# Changing a nanobody against FliW

Our target is the flagellar assembly protein FliW from Dethiosulfovibrio.

Target sequence: MKKLSSSKVKDVSYDESDVFSFPKGIPGFEHLREWLIVGDEDSPVKWLHSVEEDVALPIAHPRTFFGNYDAKISKAALTDLKTENEEDLTVVVVLSIAGGDIKHSTVNLKAPILINSDKRLGMQIIALNENYDVRHPLFPSSSQDSGSD

Starting nanobody, numbered sequentially like the target and not by an antibody scheme: QVQLVESGGGLVQAGGSLRLSCAASGRTSSIKAMGWFRQAQGKEREFVATIEFLFGDTYYTNSVKGRFTISRDDATNTVYLQMNSLKPEDTAIYYCAARVLFDGLTAYEPEAYDYWGQGTQVTVSS

In silico complex, binder last:
């Protein structure tokens, strides 16, 4: 058992079987190849946390918030994740949470993270869907306050 | 392509404990969650507990919170339901269920689960 050094979560212990390998890294953090999923059991938002540095990305299952999210995944991505079947993959999305207020958060629908839990592999990919946004609002506003024409 | 086999049911006195096991076989790499439902005679099948595999989150129906614990052996495809402080109203057939697709249905809905075991009887005598 090793202890995770984190500003986000306290008293987390893990071992090698808990770690996900990201062989190509994550864009913006390409040097960080070993990641852990941690967080409060009561929260639908978890941390994808580096085991190497105090770096963490907030993630969630996209269908917690979007009933029709269906990222289209290339065959090259399946090969990189050591599977022929996308059923073997779990899709999570990265959030941007402003000031801890989830109601104003956005989600990157265009670049999900794919996890092969059986192989303990992960990869952030660009979905083939033409209409997915990198800053999609997590909660639609009841009104848009533009204030002007 | 997924088969689920429950075990561990039986007869127990009120206040007692049982541990149910559910072994999954076949194409188990696609399983995203496993849980337990129960059906008492003459009633509809009802949600008991589930565990989501990637995040490890657990969910329980209110009547079993604090008495039942769902767990998973990460090295195997086996899920357990530890049932403590059993009551006669816990008497039912307990079904293991597996979910391979998150399709917007909640974990409480039987329709969210794609594969089912044949069930194991739990009988709690007063």
């Amino acid at each position: 058992m090793k202890k995770l050094s984190s500003s986000k979560v306290k008293d987390v212990s893990y071992d090698e079987s808990d770690v996900f390998s990201f062989p190509k890294g994550i864009p913006g953090f390409e040097h960080l190849r070993e990641w852990l999923i941690v967080g409060d059991e009561d929260s639908p938002v978890k941390w994808l946390h580096s085991v190497e540095e105090d770096v963490a990305l907030p993630i969630a299952h996209p269908r917690t918030f979007f009933g029709n999210y269906d990222a289209k995944i290339s065959k090259a991505a399946l090969t990189d994740l050591k599977t022929e079947n996308e059923e073997d993959l779990t899709v999570v999305v990265v959030l941007s949470i402003a000031g801890g207020d989830i109601k104003h958060s956005t989600v990157n629908l265009k670049a999900p993270i794919l996890i092969n839990s059986d192989k303990r592999l992960g990869m952030q990919i660009i979905a083939l869907n033409e209409n997915y946004d990198v800053r999609h609002p997590l909660f639609p506003s009841s009104s848009q306050d533009s204030g002007s024409d | 392509q997924v088969q689920l086999v429950e075990s561990g049911g039986g007869l127990v006195q009120a206040g007692g404990s049982l541990r149910l096991s559910c072994a999954a076989s076949g194409r188990t790499s696609s399983i995203k969650a496993m849980g337990w439902f129960r059906q008492a005679q003459g009633k509809e099948r009802e949600f008991v507990a589930t565990i989501e595999f990637l995040f490890g989150d657990t969910y329980y129906t209110n009547s079993v919170k604090g008495r039942f614990t769902i767990s998973r052996d990460d090295a195997t495809n086996t899920v357990y339901l530890q049932m403590n402080s059993l009551k006669p109203e816990d008497t039912a057939i307990y079904y293991c269920a597996a979910r391979v697709l998150f399709d917007g249905l909640t974990a409480y809905e039987p329709e969210a689960y794609d594969y089912w075991g044949q069930g194991t009887q739990v009988t709690v005598s007063s």

Every structure and outcome here is a computer prediction, and none has been tested at the bench.

## CDR1 and CDR2

We begin with R27P in CDR1. The binder's Arg27 forms salt bridges with the target's Glu87 and Asp88 and rests against Asn85. With this change, affinity will probably fall sharply, and the complex can no longer be placed reliably. Proline has no charge to offer that acidic patch, and it may also distort the loop. The starting design remains the current lead.

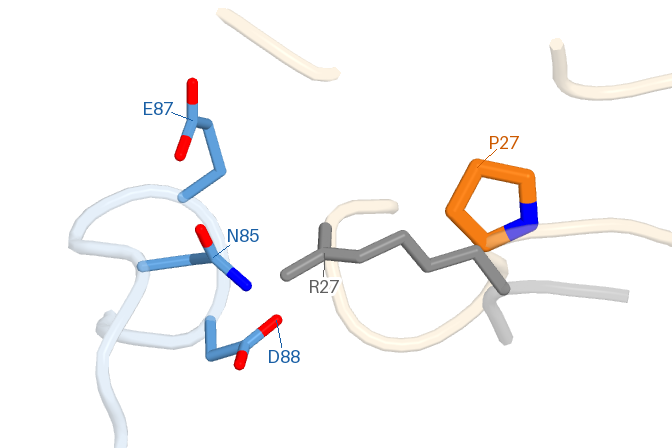
R27P beside the target's Asn85, Glu87 and Asp88, with the old side chain gray, the new one orange and target residues blue. Only one of the repeated predictions is pictured each time, with dashes for its possible hydrogen bonds; the description keeps to bonds found in a majority of the models.

Nearby is S29I. The binder's Ser29 hydrogen-bonds to the target's Asp88 and touches Asp118. What this change does, in the prediction, is greatly reduce binding. Isoleucine reaches both aspartates, but the hydrogen bond is gone, as is the salt bridge from the binder's Arg27 to Glu87. A greasy side chain seems a poor partner for these carboxylates.

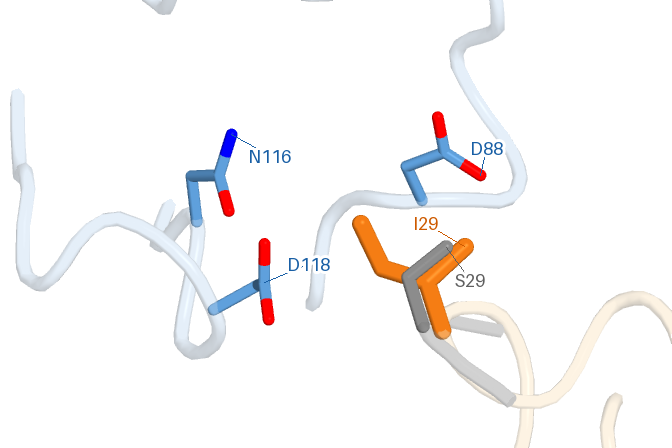
S29I with the target's Asp88, Asn116 and Asp118.

Now to CDR2, and F55V. The binder's Phe55 lies against the target's Ile37, Lys46, Ile59, Ala60, His61 and Val92, a largely hydrophobic surface. In this mutant, predicted binding is severely diminished, and no dependable docked structure emerges. Valine is hydrophobic too, but probably far too short to cover what the ring covers.

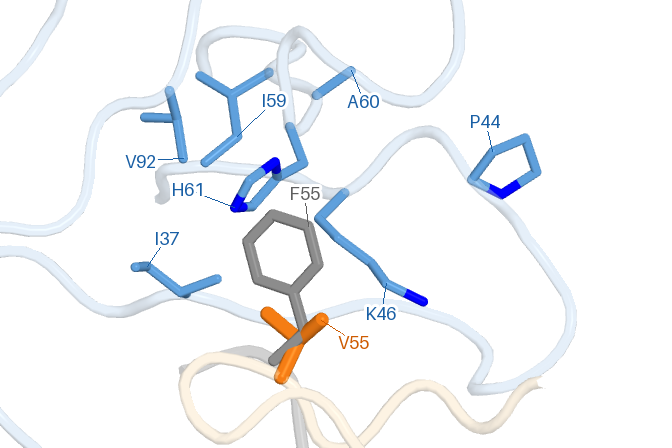
F55V among target residues including Ile37, Lys46, Ile59, His61 and Val92.

Back in CDR1, we try S30T, where the binder's serine touches the target's Glu87. Relative to the current lead, predicted binding is essentially unchanged. Threonine keeps that contact, although the binder's Arg27 lets go of Asn85. There appears to be room for a methyl group but no reward for it, so we keep serine.

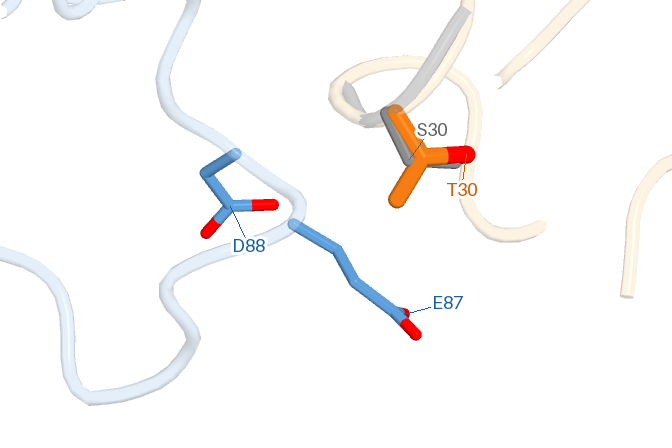
S30T next to the target's Glu87 and Asp88.

## CDR3 and its neighbours at the interface

Our next design carries F102Q. The binder's Phe102 leans on the target's His61 and Arg63, and its backbone hydrogen-bonds to Arg63. Bearing glutamine, the binder is predicted to bind more strongly. The new side chain has different partners: it touches Thr90 and hydrogen-bonds to the backbone of Val91. Meanwhile, the binder's Thr58 loses its backbone hydrogen bond to Glu41.

The likely lesson is that an amide can satisfy an exposed backbone group on a target strand, which a phenyl ring cannot. This design becomes the current lead.

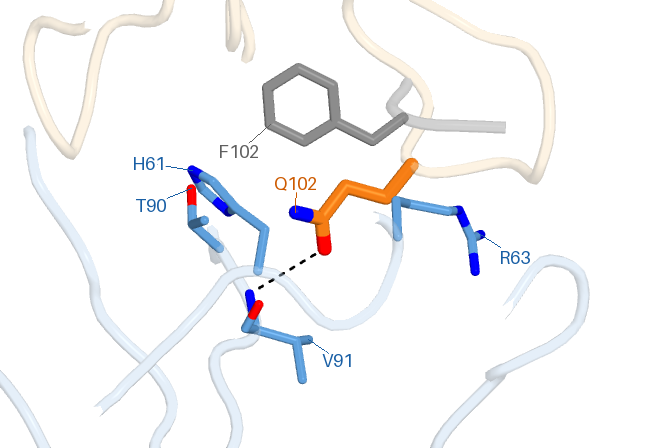
F102Q with the target's His61, Arg63, Thr90 and Val91.

Further along comes G104T, where the binder's glycine only grazes the target's Arg63. Next to the current lead, this variant is expected to bind about equally well. Threonine is just as marginal a contact, and a new hydrogen bond from the binder's Gln102 to His61 brings no clear benefit. Glycine stays.

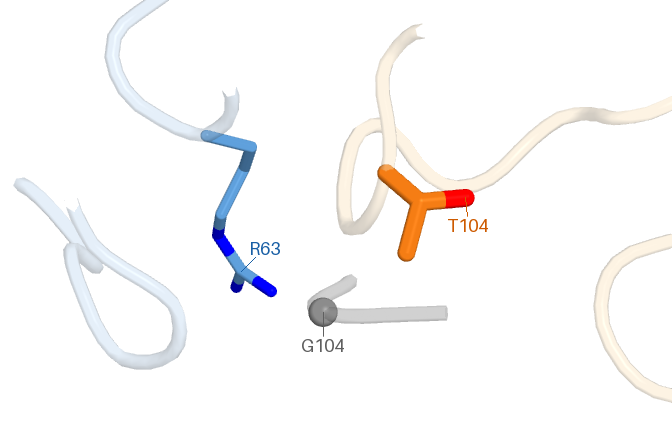
G104T near the target's Arg63, with the old binder laid onto the new pose.

Over in CDR2, consider D57S. The binder's Asp57 makes a salt bridge with the target's Lys46. With serine here, affinity will probably decrease. The new residue merely brushes Glu41 and Lys46, so the lost charge pair is the natural explanation. A hydroxyl apparently cannot stand in for the carboxylate.

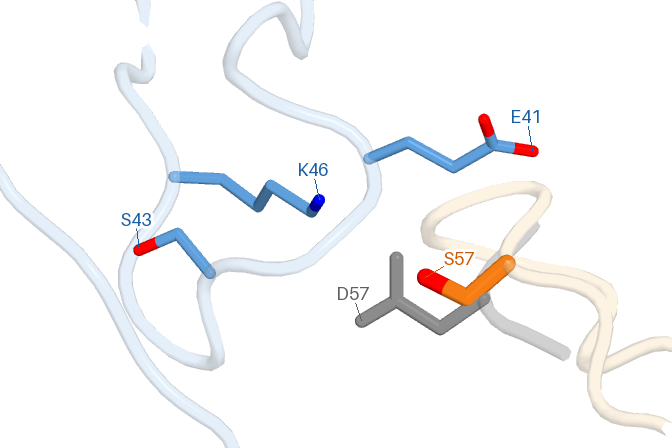
D57S facing the target's Glu41, Ser43 and Lys46.

Then we have K32H in CDR1. The binder's Lys32 lies along the target's Thr90 and donates a hydrogen bond to the backbone of Glu87. What histidine does, basically, is cut predicted binding drastically, leaving the binder's position uncertain. Shorter, stiffer and mostly neutral, it probably cannot reproduce the way lysine delivers its amine to that backbone.

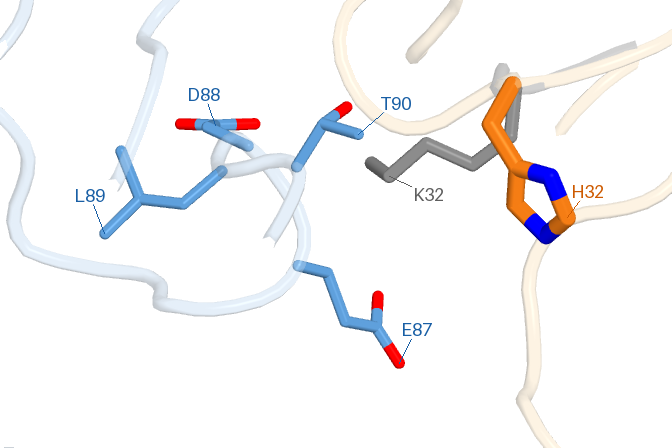
K32H laid onto the earlier design's pose, beside the target's Glu87, Asp88, Leu89 and Thr90.

We return to CDR3 with L101I. The binder's Leu101 has no lasting contact with the target. In this mutant, predicted binding is enhanced. Isoleucine makes no lasting contact either, but the binder's Arg99 now settles against the target's Arg63, bringing like charges close together.

These contacts do not readily explain the gain. Perhaps branching next to the backbone changes how the loop sits. We carry the change forward, so the current lead now holds both L101I and F102Q.

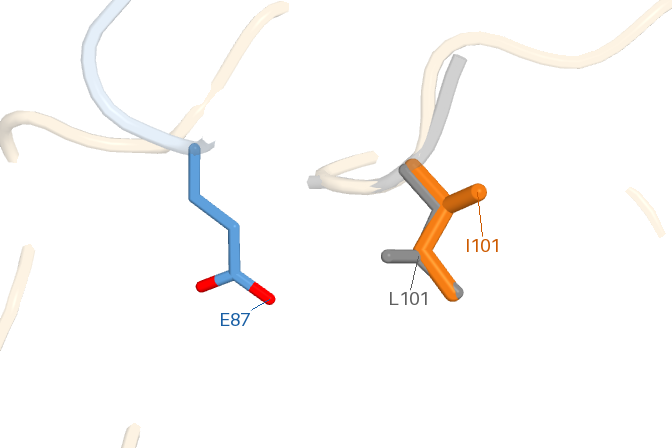
L101I with the target's Glu87.

## The hydrophobic patch and its polar surroundings

Take L54D in CDR2. The binder's Leu54 nestles among the target's Phe20, Ile37, His61, Thr90 and Ile115. Relative to the current lead, predicted binding deteriorates badly, and the model finds no convincing arrangement of the two proteins. Aspartate would have to shed its water to enter a mostly nonpolar pocket, which is probably too costly.

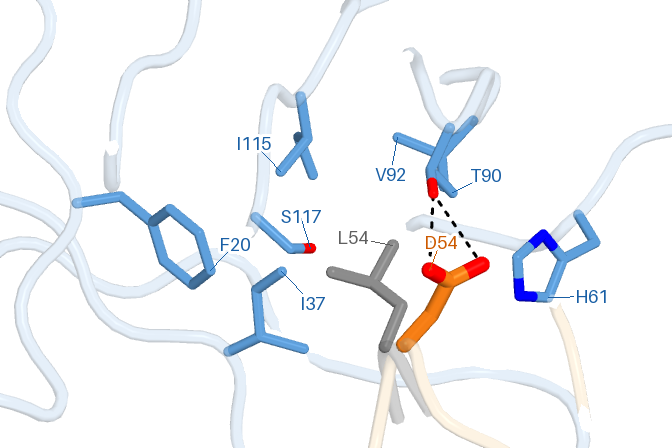
L54D among target residues including Phe20, Ile37, His61, Thr90 and Ile115.

With K32R, we revisit the binder's lysine that touches the target's Thr90 and bonds to the Glu87 backbone. Bearing arginine, the binder is predicted to bind far less strongly. Yet the arginine hydrogen-bonds to Thr90 and to the backbones of Glu87 and Leu89.

Look at CDR3, though. The binder's Val100 loses a contact it had with Glu87, and Gln102 loses its bond to the Val91 backbone. The bulkier head group may be satisfying itself at its neighbours' expense. Keeping the positive charge is evidently not enough.

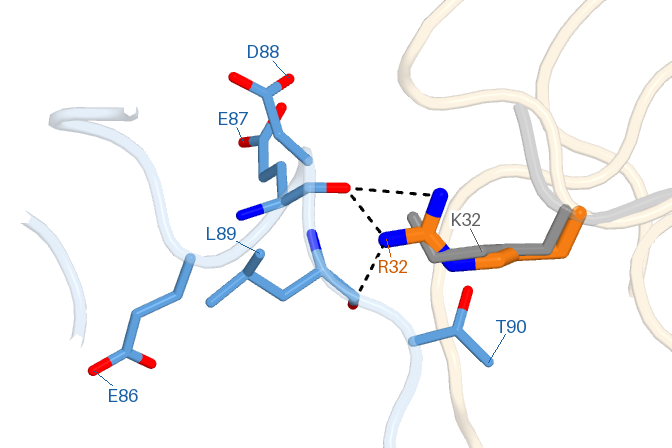
K32R with the target's Glu86, Glu87, Asp88, Leu89 and Thr90.

What about R99A? The binder's Arg99 rests against the target's Arg63, positive charge beside positive charge. Next to the current lead, the alanine variant is expected to bind worse. Alanine makes no sustained contact, and the binder's Leu105 now meets Arg63 and Thr64. Elsewhere, its Leu54 loses Phe20 and its Gln102 loses the Val91 backbone bond.

Arginines can stack despite their charge, and this one may also support the loop. Removing an apparent repulsion can cost more than it saves.

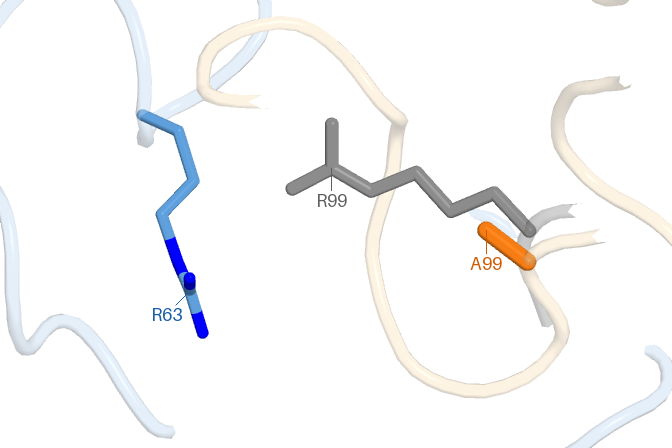
R99A opposite the target's Arg63.

Now F55L, which replaces the binder's ring lying across the target's Ile37, Ile59, Val92 and their neighbours. With leucine, affinity will probably drop steeply, and no trustworthy binding mode appears. Leucine is larger than valine, yet it also falls well short. This suggests that the surface needs the breadth and flatness of the ring as well as its hydrophobicity.

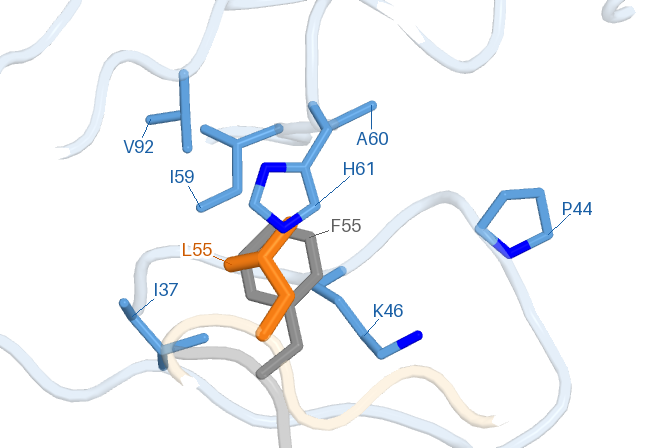
F55L among target residues including Ile37, Lys46, Ile59, His61 and Val92.

Next door is L54W, at the binder's leucine in the pocket lined by the target's Phe20, Ile37 and Ile115. What tryptophan does, by prediction, is weaken binding enormously, with the docking left unresolved. The indole is presumably too big. Taken with the aspartate result, this points to a pocket that selects for both nonpolar character and size.

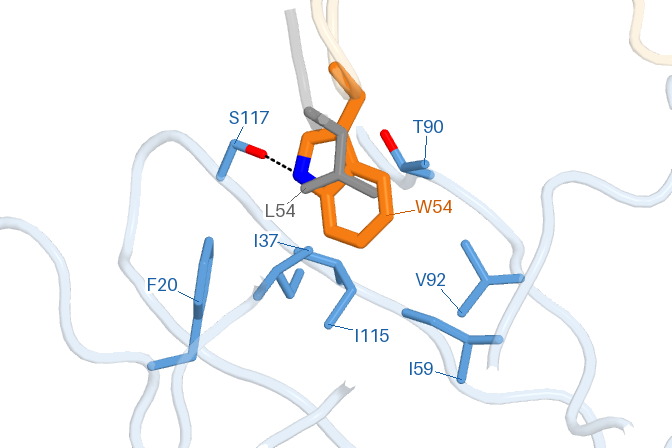
L54W among target residues including Phe20, Ile37, Ile59, Val92 and Ile115.

## Across the CDR loops

In CDR3 we try D103R, a charge reversal where the binder's aspartate only skims the target's Arg63. In this mutant, predicted binding is diminished. The arginine hardly reaches Arg63 either, so direct contacts tell us little. One possibility is longer-range electrostatics, since we have added positive charge to a loop that already faces a target arginine.

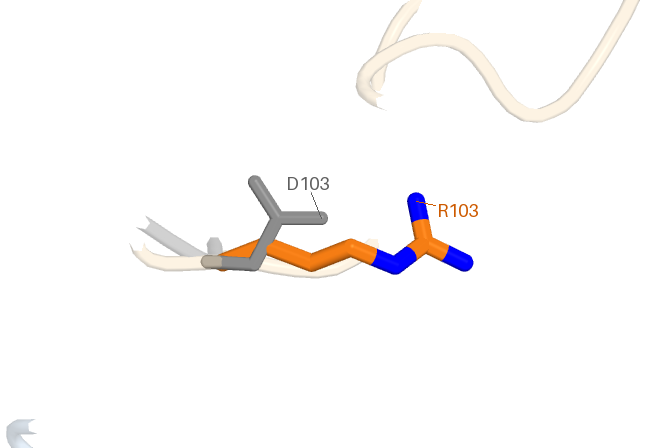
D103R, with no target residue close enough to be drawn.

Here is K32F, again at the binder's lysine beside the target's Glu87 backbone and Thr90. Relative to the current lead, predicted binding deteriorates greatly, and the complex has no well-defined structure. Phenylalanine cannot donate the hydrogen bond. With histidine and arginine also faring poorly, the site seems to need lysine's particular pairing of a slender chain and a compact charged tip.

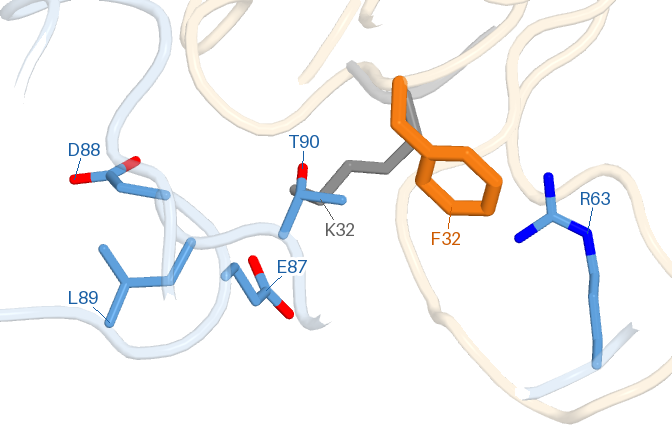
K32F laid onto the earlier design's pose, with the target's Arg63, Glu87, Asp88, Leu89 and Thr90.

F55N puts a small amide where the binder's phenylalanine covers the target's Ile37, Ile59, Ala60 and Val92. Bearing this substitution, the binder is expected to bind much less strongly, and we get no credible placement on the target. Asparagine gives up both the ring's area and its hydrophobicity, which fits what we saw with valine and leucine.

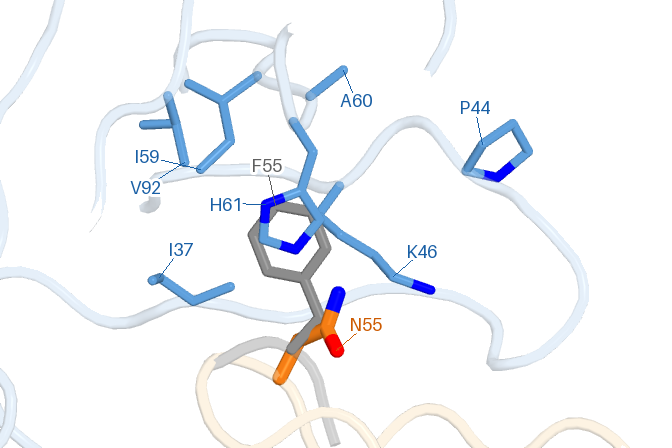
F55N laid onto the earlier design's pose, among target residues including Ile37, Lys46, Ile59, His61 and Val92.

Consider R27S, at the binder's arginine that pairs with the target's Glu87 and Asp88 and touches Asn85. Next to the current lead, this variant is predicted to bind worse. Serine holds no stable contact, and the binder's Arg99 also slips off Arg63. Both serine and proline remove the salt bridges, which probably accounts for a shared penalty. Proline's heavier loss may reflect added backbone strain.

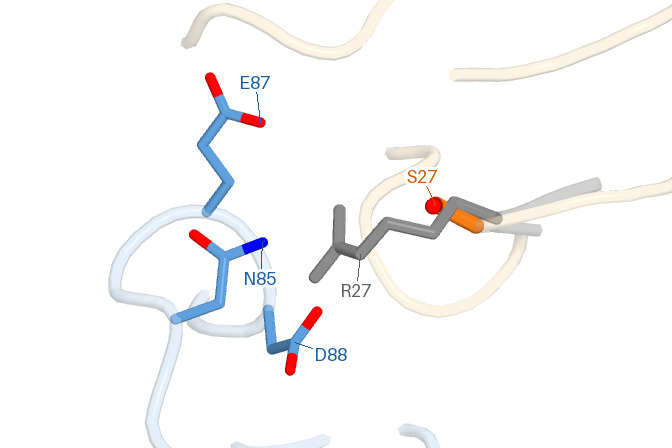
R27S with the target's Asn85, Glu87 and Asp88.

## What FliW asks of a binder

The best design overall is the starting nanobody with L101I and F102Q. It is predicted to bind better than the start, and its interface is modelled with confidence.

Final sequence: QVQLVESGGGLVQAGGSLRLSCAASGRTSSIKAMGWFRQAQGKEREFVATIEFLFGDTYYTNSVKGRFTISRDDATNTVYLQMNSLKPEDTAIYYCAARVIQDGLTAYEPEAYDYWGQGTQVTVSS

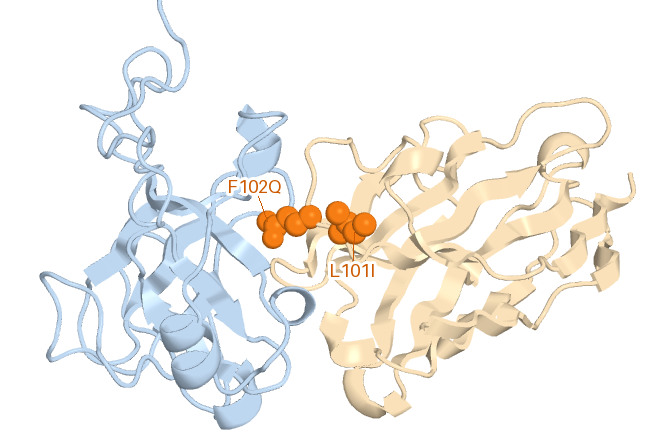
The whole final complex, with the target pale blue, the binder pale orange and the side chains that differ from the start as orange spheres.

So what do the predictions favor? In CDR2, they favor a closely fitted hydrophobic pair: the binder's Leu54 in the pocket formed by the target's Phe20, Ile37 and Ile115, and its Phe55 across Ile37, Ile59 and Val92. Beside these, they favor an acid at binder position 57 to meet the target's Lys46.

In CDR1, they favor partners for the target's acidic stretch: Arg27 for the Glu87 and Asp88 side chains, a small hydrogen-bonding Ser29 for Asp88, and specifically Lys32 for the Glu87 backbone. In CDR3, they favor Gln102 reaching the target's Val91 backbone, isoleucine at 101, and keeping Arg99 and Asp103 near the target's Arg63. Binder positions 30 and 104 tolerate threonine without gain.

The predictions argue against shrinking the ring at binder position 55, putting charge or extra bulk at 54, making 29 greasy, reversing the charge at 103, or stripping it from 27 or 57. They also warn against trusting a swap because it looks conservative: lysine to arginine at 32 keeps the charge and still carries a large predicted loss.